# Minibinder design against a Pseudoalteromonas dephospho-CoA kinase/protein folding accessory domain-containing protein

Target sequence, possibly one domain of the full protein: MTKLTSNIAEYNPRWSEMYEFEKTRLTGILANDIKEIHHIGSTSIVGLAAKPEIDILIVISATNTNKDFTSKLVQLGYRRGNDLSKGHQFYKKDVNDVRTHKIHICIDGHSKVKKLIGFRNYLRANKKVREEYQALKYKLEMENQHGISEYLSKKGPFIQHVIQSAL

Starting binder: QTLEEEFDELYEEFLKALKVLREFRKERDERRRRRGSDDDTEEDEKELERLSKAENKAYDKMAAIFFKLDRQ

The two are predicted to dock like this:
Amino acid sequence: MTKLTSNIAEYNPRWSEMYEFEKTRLTGILANDIKEIHHIGSTSIVGLAAKPEIDILIVISATNTNKDFTSKLVQLGYRRGNDLSKGHQFYKKDVNDVRTHKIHICIDGHSKVKKLIGFRNYLRANKKVREEYQALKYKLEMENQHGISEYLSKKGPFIQHVIQSAL
Amino acid sequence: QTLEEEFDELYEEFLKALKVLREFRKERDERRRRRGSDDDTEEDEKELERLSKAENKAYDKMAAIFFKLDRQ
């Protein structure tokens, strides 16, 4: 039977190392366009089991809202996805047909910047909440009948609650 | 050969390529400072391109196995 989502892996301390390698590569091609670059999402949280994808947030100047980074990012194997909102670009990297990295590029002041960083920081600091999130993810993976969209929608309320607590 | 052994070999190959690129960049930066110019010579541009492509190739090979291992 085909898996409905990627496996959830136990926390791997090399996820931070893989992020740092990718940060160096991104900084080399985007240079002065980057105001901030962050490891985000579950793989940025020590001790948290996660689907092994490196999520990256890049913050750029608000004056560059319409700047397209596709030609530079393709050099590292990224392709542009659908923008998630005004001022919030999304890029994806697959290696041998496996999703390995996702990049969010947000203009400075975009509401997702504080939400993404706040989510990470809150779970880094709150072991009980981190453990609750991990248990929820395993439960939802085991119970998932309809694939990734069902999994994501059922995680949403918990994620929203954490973001509200962090902000 | 196990996937873990393959990863270890590719990781070391990547680290070697990265080290060579970083050392070349340091030497190139010193040459630019001595010349008083931010421009690279044609020779440095060609070598930087070669080393950067080698580093990218080694990185992608290592990363492919890394994320495959994580999904076992």

Every structure and outcome here reflects a prediction model's view of the interface, and none is a laboratory measurement.

## Helix 2 near target R25 and K93

Step 1. Once E55D is introduced, the predicted interaction between binder and target strengthens. Both the glutamate and the aspartate at this helix 2 position form a salt bridge with target R25. The shorter side chain may hold that pair with less loss of flexibility, although the contacts show no clear cause. This variant becomes the template, the best design so far, on which further substitutions are made and judged.

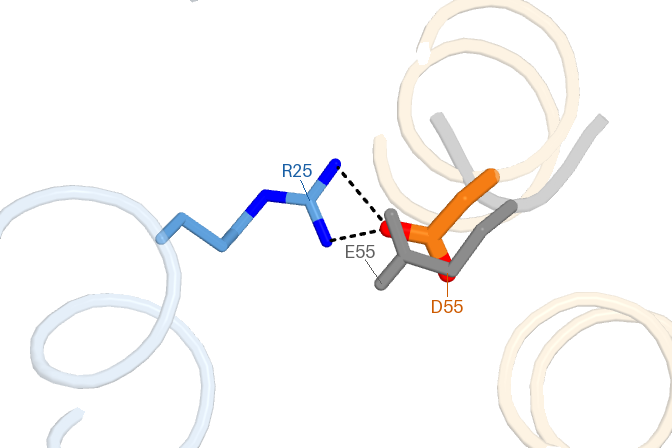
E55D beside target R25, with the old side chain in gray, the new one in orange and target residues in blue. Only one of the repeated predictions is pictured each time, with dashes for its possible hydrogen bonds; the text goes by what most predictions agree on, which may be fewer bonds.

Step 2. As a result of L18N/Y59L/D60E, predicted affinity decreases sharply. In the template, binder L18 only grazes target F21, while binder D60 pairs with target K93 and touches V95. Binder Y59 lies against target M18, F21, R25 and H101, and hydrogen bonds to E22, H101 and the M18 backbone. The variant cannot be placed reliably on the target. Losing the tyrosine's ring and hydroxyl is a plausible cause, but the three substitutions are not separated. The template stays.

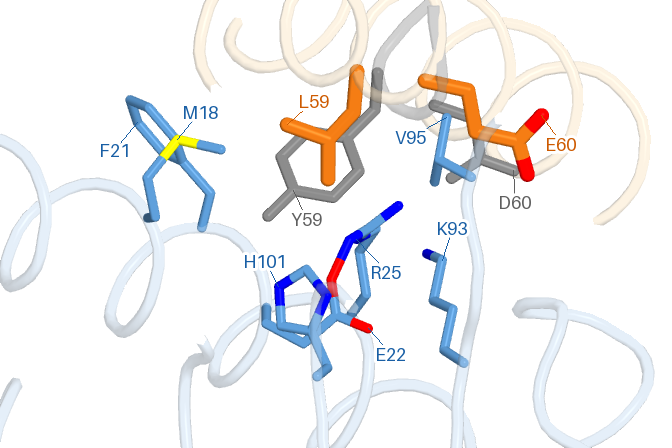
Y59L and D60E with target M18, F21, E22, R25, K93, V95 and H101.

## The C-terminal end of helix 2

Step 3. R71N is predicted to be unfavorable for binding. The binder's arginine reaches target P52, forms a salt bridge with E53 and hydrogen bonds to the R99 backbone. Asparagine instead touches target S6 and hydrogen bonds with N7. These nearby contacts apparently do not replace the reach and charge of arginine, so R71 is retained.

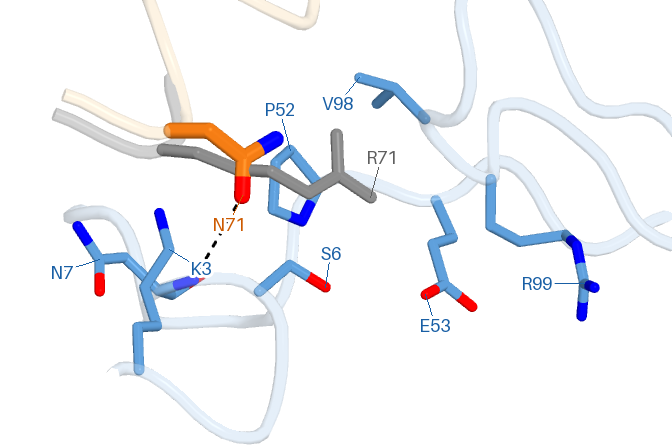
R71N with target S6, N7, P52, E53 and R99.

Step 4. If D70E is applied to the binder, binding is expected to go up. Both acids hydrogen bond to target N12 and W15 and touch P52, but glutamate rests against N12 where aspartate rests against W15. The extra methylene may give the same hydrogen bonds a better geometry, and glutamate generally suits a helix better. D70E joins the template.

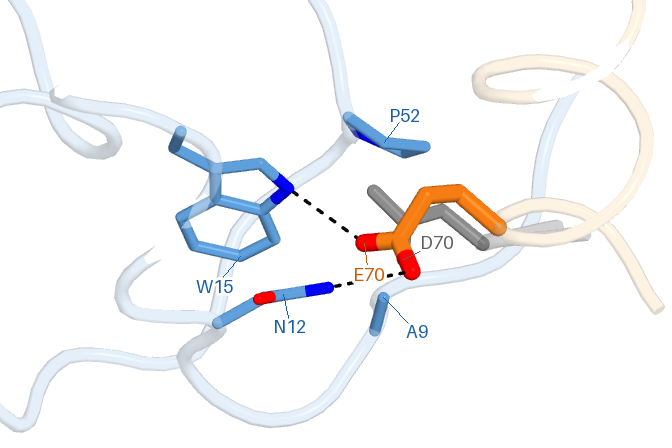
D70E with target A9, N12, W15 and P52.

Step 5. The variant Y11R/F66E/E70Y shows a large loss in predicted affinity. In the template, binder Y11 on helix 1 hydrogen bonds to target E17 and contacts F21. Binder F66 covers target R14, W15 and M18, and binder E70 bonds to target N12 and W15. No dependable complex emerges for the variant. A charge on F66's largely nonpolar patch could be costly, as could a bulky ring at position 70, but neither is tested alone. None of the three is kept.

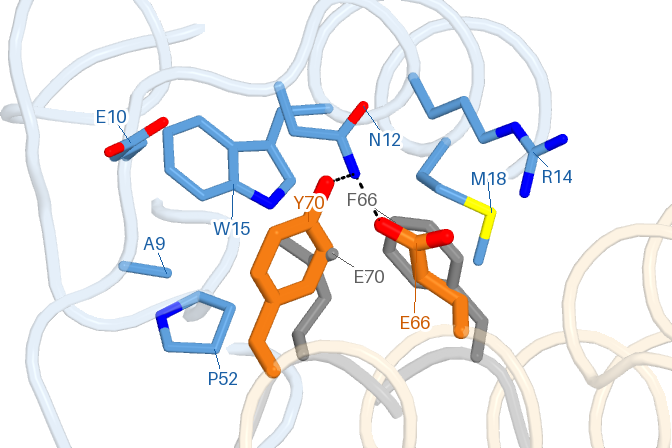
F66E and E70Y with target N12, R14, W15, M18 and P52.

## Along the face of helix 2

Step 6. Once S52L is introduced, the modelled interaction persists essentially unaltered. Neither serine nor leucine makes a lasting contact with the target from this binder position, which fits the flat result. The template keeps serine.

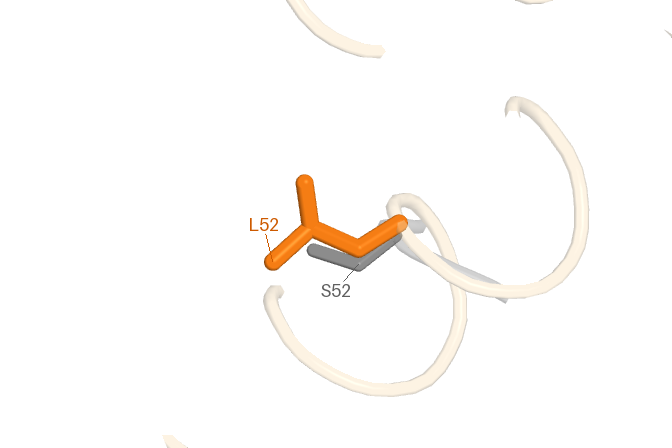
S52L, with no target residue close enough to be drawn.

Step 7. As a result of F67L, computed affinity drops steeply. The binder's phenylalanine sits among target M18, P52, I54, T100 and H101, and with leucine the model finds no convincing bound arrangement. Leucine is also hydrophobic, so the site probably depends on the size and flat shape of the ring. F67 stays.

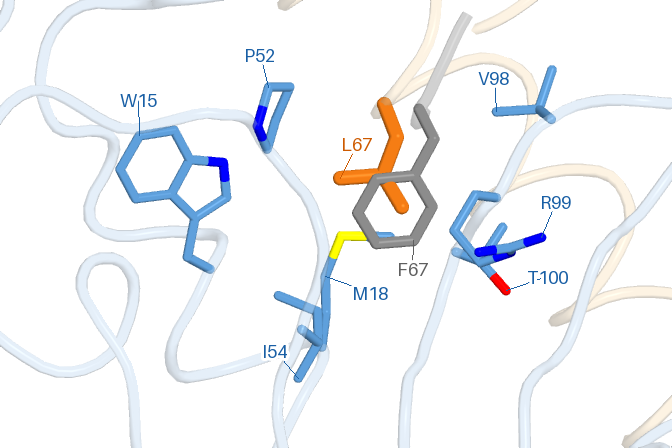
F67L with target M18, P52, I54, V98 and T100.

Step 8. N56T is about neutral for predicted binding. The binder's asparagine hydrogen bonds to target R25, whereas threonine leans against target L76. A polar contact seems to be traded for a nonpolar one of similar value, and the substitution is not adopted.

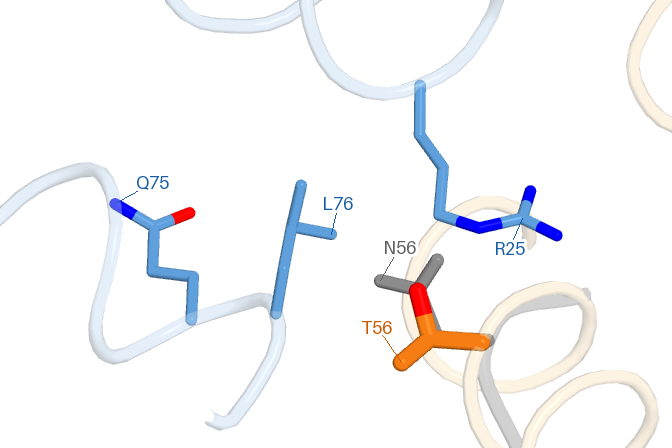
N56T with target R25, Q75 and L76.

Step 9. If A63L is applied, binding is predicted to rise. The binder's alanine only brushes target M18, while leucine extends to H101 and likely fills space that alanine leaves empty. The gain comes despite some rearrangement: binder Y59 and F67 lose contact with target M18 as binder F7 gains it, and binder D60 loses its salt bridge to target K93 in this model. A63L enters the template.

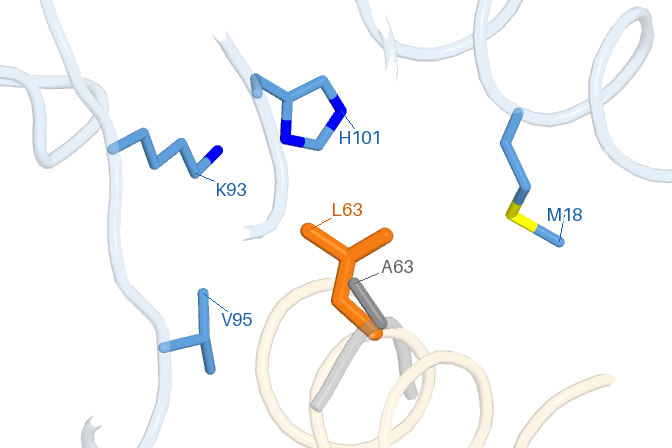
A63L with target M18, K93, V95 and H101.

## Helix 1 and the target helix spanning R14 to G28

Step 10. The variant F14H brings a large predicted loss of affinity. Both binder rings lie against target F21, so the contact itself survives, but histidine is smaller and more polar and probably makes a poorer partner for a phenyl ring. Farther away, binder R71 loses its salt bridge with target E53, and binder F7 leaves target M18. F14 is retained.

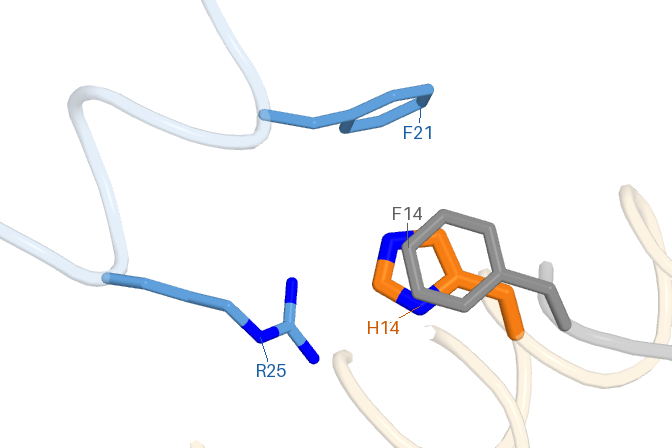
F14H with target F21 and R25.

Step 11. Once F7H is introduced, the computed interaction weakens. The binder's phenylalanine rests on target R14 and M18, whereas histidine offers only a hydrogen bond to R14. Nonpolar coverage appears to be worth more here than that bond, and the template is unchanged.

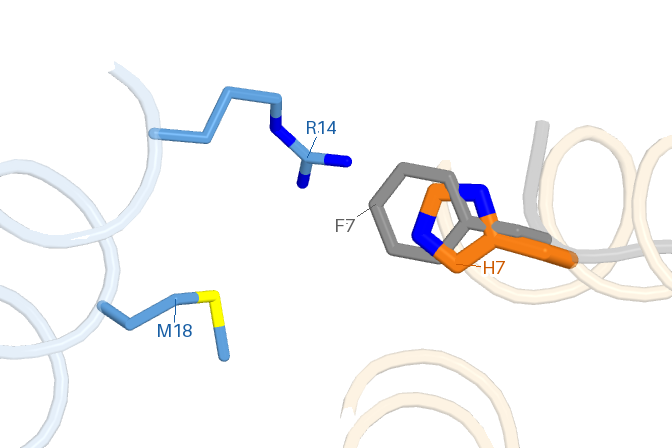
F7H with target R14 and M18.

Step 12. As a result of R25W in the binder, predicted affinity decreases. Neither the arginine nor the tryptophan at this helix 1 position holds a steady contact with the target, so the contacts do not explain the result. The binder keeps its arginine.

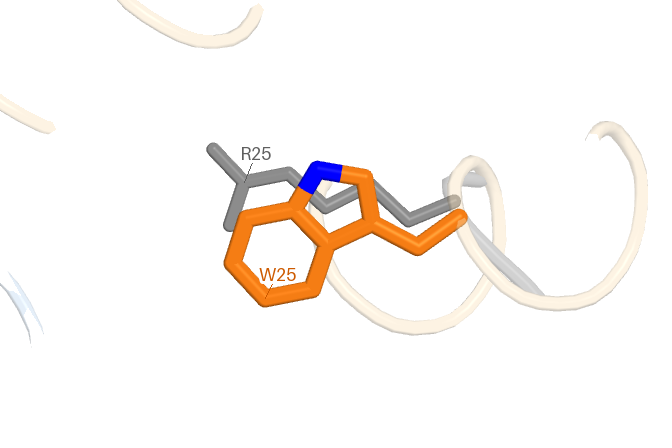
Binder R25W, with no target residue near enough to be drawn.

Step 13. Y11R/L15V/S52L is predicted to be favorable for binding. Binder R11 turns the tyrosine's hydrogen bond with target E17 into a salt bridge and still touches F21, although it sits near the like charge of target R14. Binder V15 settles against target F21, which the leucine hardly reaches, and binder L52 now meets target Q75. Helix 1 also gains contacts, from binder F14 to target R25 and from binder L18 and R22 to target T24, while a few others lapse.

No one substitution can take the credit. S52L alone is neutral in step 6, and the presence of Y11R here suggests that it is not enough by itself to explain step 5. All three enter the template.

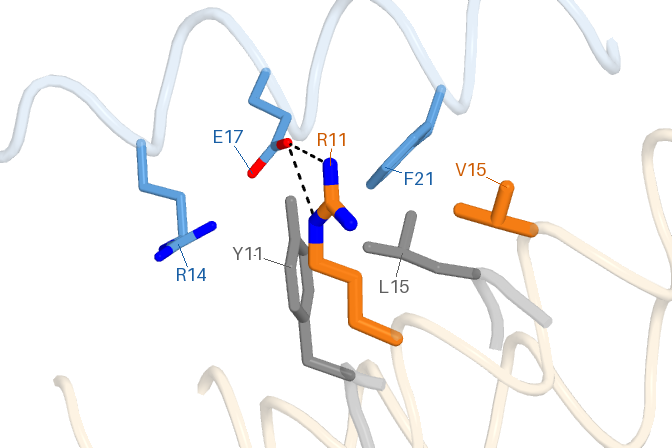
Y11R and L15V with target R14, E17 and F21.

Step 14. If R11G is applied to the binder, binding is expected to go down. Glycine gives up the salt bridge with target E17 and the contact with F21, and binder V15 loses F21 too. Glycine also tends to destabilize helices. The position seems to need a side chain that reaches E17 and F21, as both tyrosine and arginine do. R11 stays.

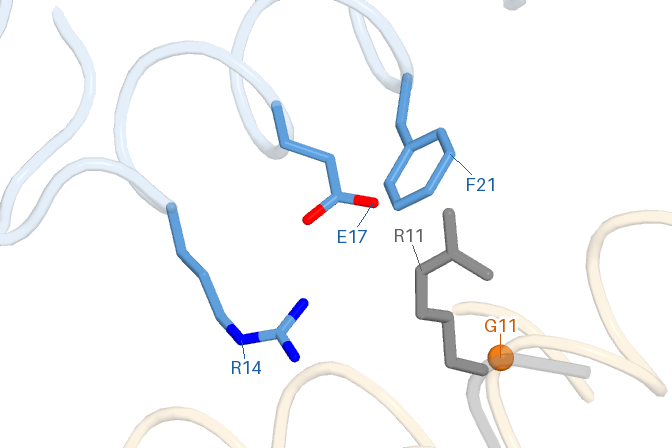
R11G with target R14, E17 and F21.

Step 15. The variant L18H is roughly level with the template in predicted affinity. The binder's leucine touches target T24. Histidine keeps that contact, adds a hydrogen bond to it and reaches target R25. Losses elsewhere, between binder R22 and target T24 and between binder M62 and target M18, may offset these additions. Leucine remains.

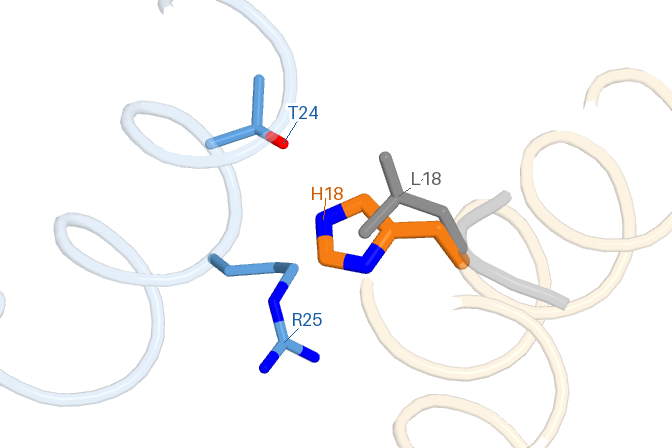
L18H with target T24 and R25.

Step 16. Once R22Q is introduced, the predicted interaction stays much as it is. The binder's arginine lies against target T24 without forming a salt bridge, and glutamine only skims it. This peripheral contact seems to contribute little, and the template keeps R22.

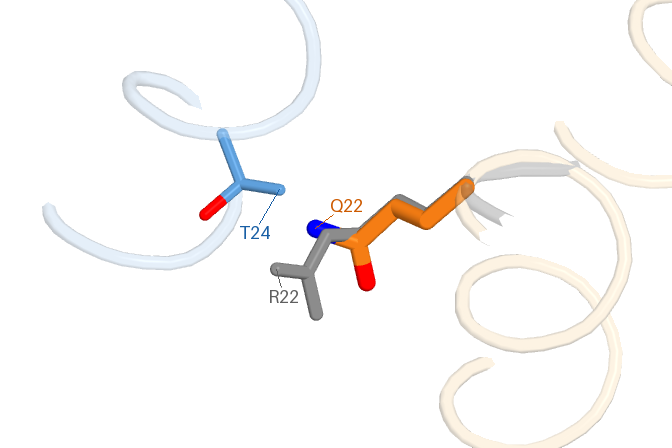
R22Q with target T24.

## The middle of helix 2

Step 17. As a result of D55E/Y59F/F66K, modelled affinity falls sharply. In the template, binder D55 pairs with target R25, binder Y59 hydrogen bonds to target E22 and H101, and binder F66 covers target R14, W15 and M18. The variant has no trustworthy docked structure. It reverses step 1, removes the tyrosine hydroxyl and puts a positive charge near target R14, and any of these could contribute. The template stands.

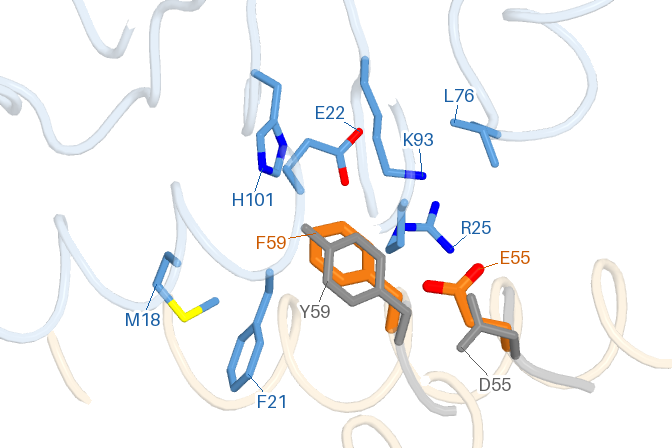
Y59F and D55E, with the variant laid onto the earlier design's pose, near target E22, R25 and H101.

Step 18. D60G is predicted to be strongly unfavorable for binding. In the current template, the binder's aspartate forms a salt bridge with target K93 and touches V95, and glycine does neither. Binder F14, R22 and L52 lose contacts as well. Since step 9 gains without this salt bridge, a loosened helix may be part of the cost. D60 is retained.

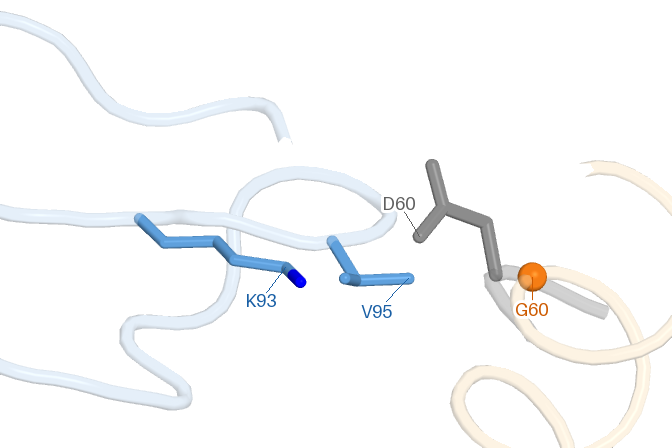
D60G with target K93 and V95.

Step 19. If N56D is applied, computed binding goes down. The binder's asparagine hydrogen bonds to target R25 and the Q75 backbone. Aspartate makes a salt bridge with R25 but loses the backbone bond, and binder F14, L18 and R22 lose contacts around target T24 and R25. Threonine is tolerated in step 8 without either hydrogen bond, so the trouble may be the added negative charge beside binder D55, which already pairs with target R25. N56 stays.

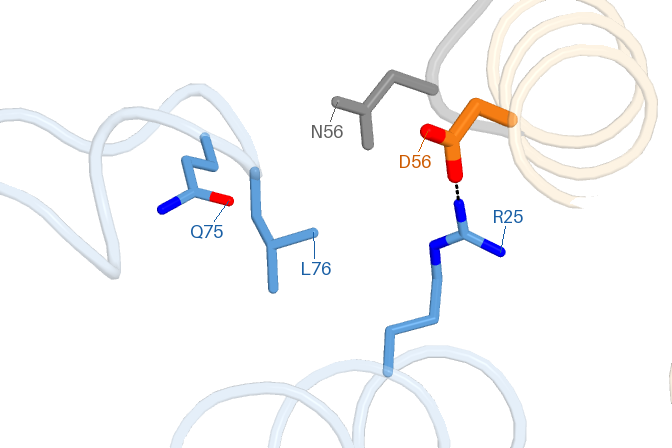
N56D with target R25, Q75 and L76.

## The resulting interface

The best design is the template from step 13, carrying Y11R/L15V/S52L/E55D/A63L/D70E. It is predicted to bind far better than the starting binder, and its interface is modelled with confidence.

Final binder: QTLEEEFDELREEFVKALKVLREFRKERDERRRRRGSDDDTEEDEKELERLLKADNKAYDKMLAIFFKLERQ

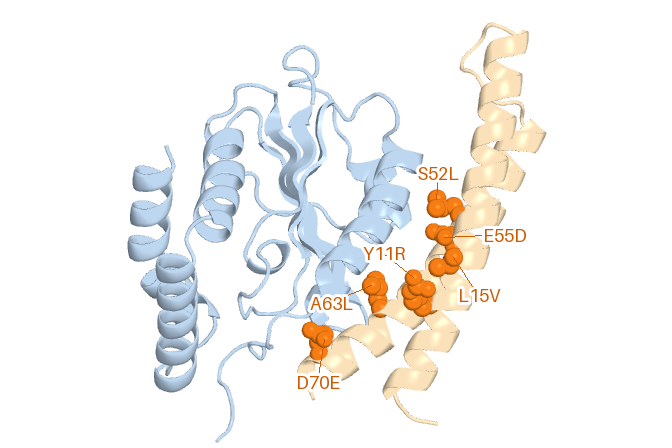
The whole final complex, with the target in pale blue, the binder in pale orange and side chains that differ from the start as orange spheres.

The predictions favor a core of large nonpolar binder side chains: F67 against target P52, V98 and T100, F14 against target F21, F7 against target R14, and L63 against target V95 and H101. Binder F66, over target R14, W15 and M18, and binder Y59, bonded to target E22 and H101, also look important, though they are changed only in combinations.

Around that core, the predictions favor polar side chains of the right length and charge. On the binder these are D55 for target R25, D60 for target K93, E70 for target N12 and W15, a long residue such as R11 for target E17, and arginine at 71 beside the target's loops and strand. Binder position 56 does best uncharged, while positions 18, 22 and 52 tolerate the single substitutions tried.

The changes to avoid, by these predictions, are histidine at binder positions 7 or 14, leucine at 67, glycine at 11 or 60, asparagine at 71, aspartate at 56 and tryptophan at 25. An added hydrogen bond or salt bridge does not by itself predict tighter binding, since its value depends on what it displaces.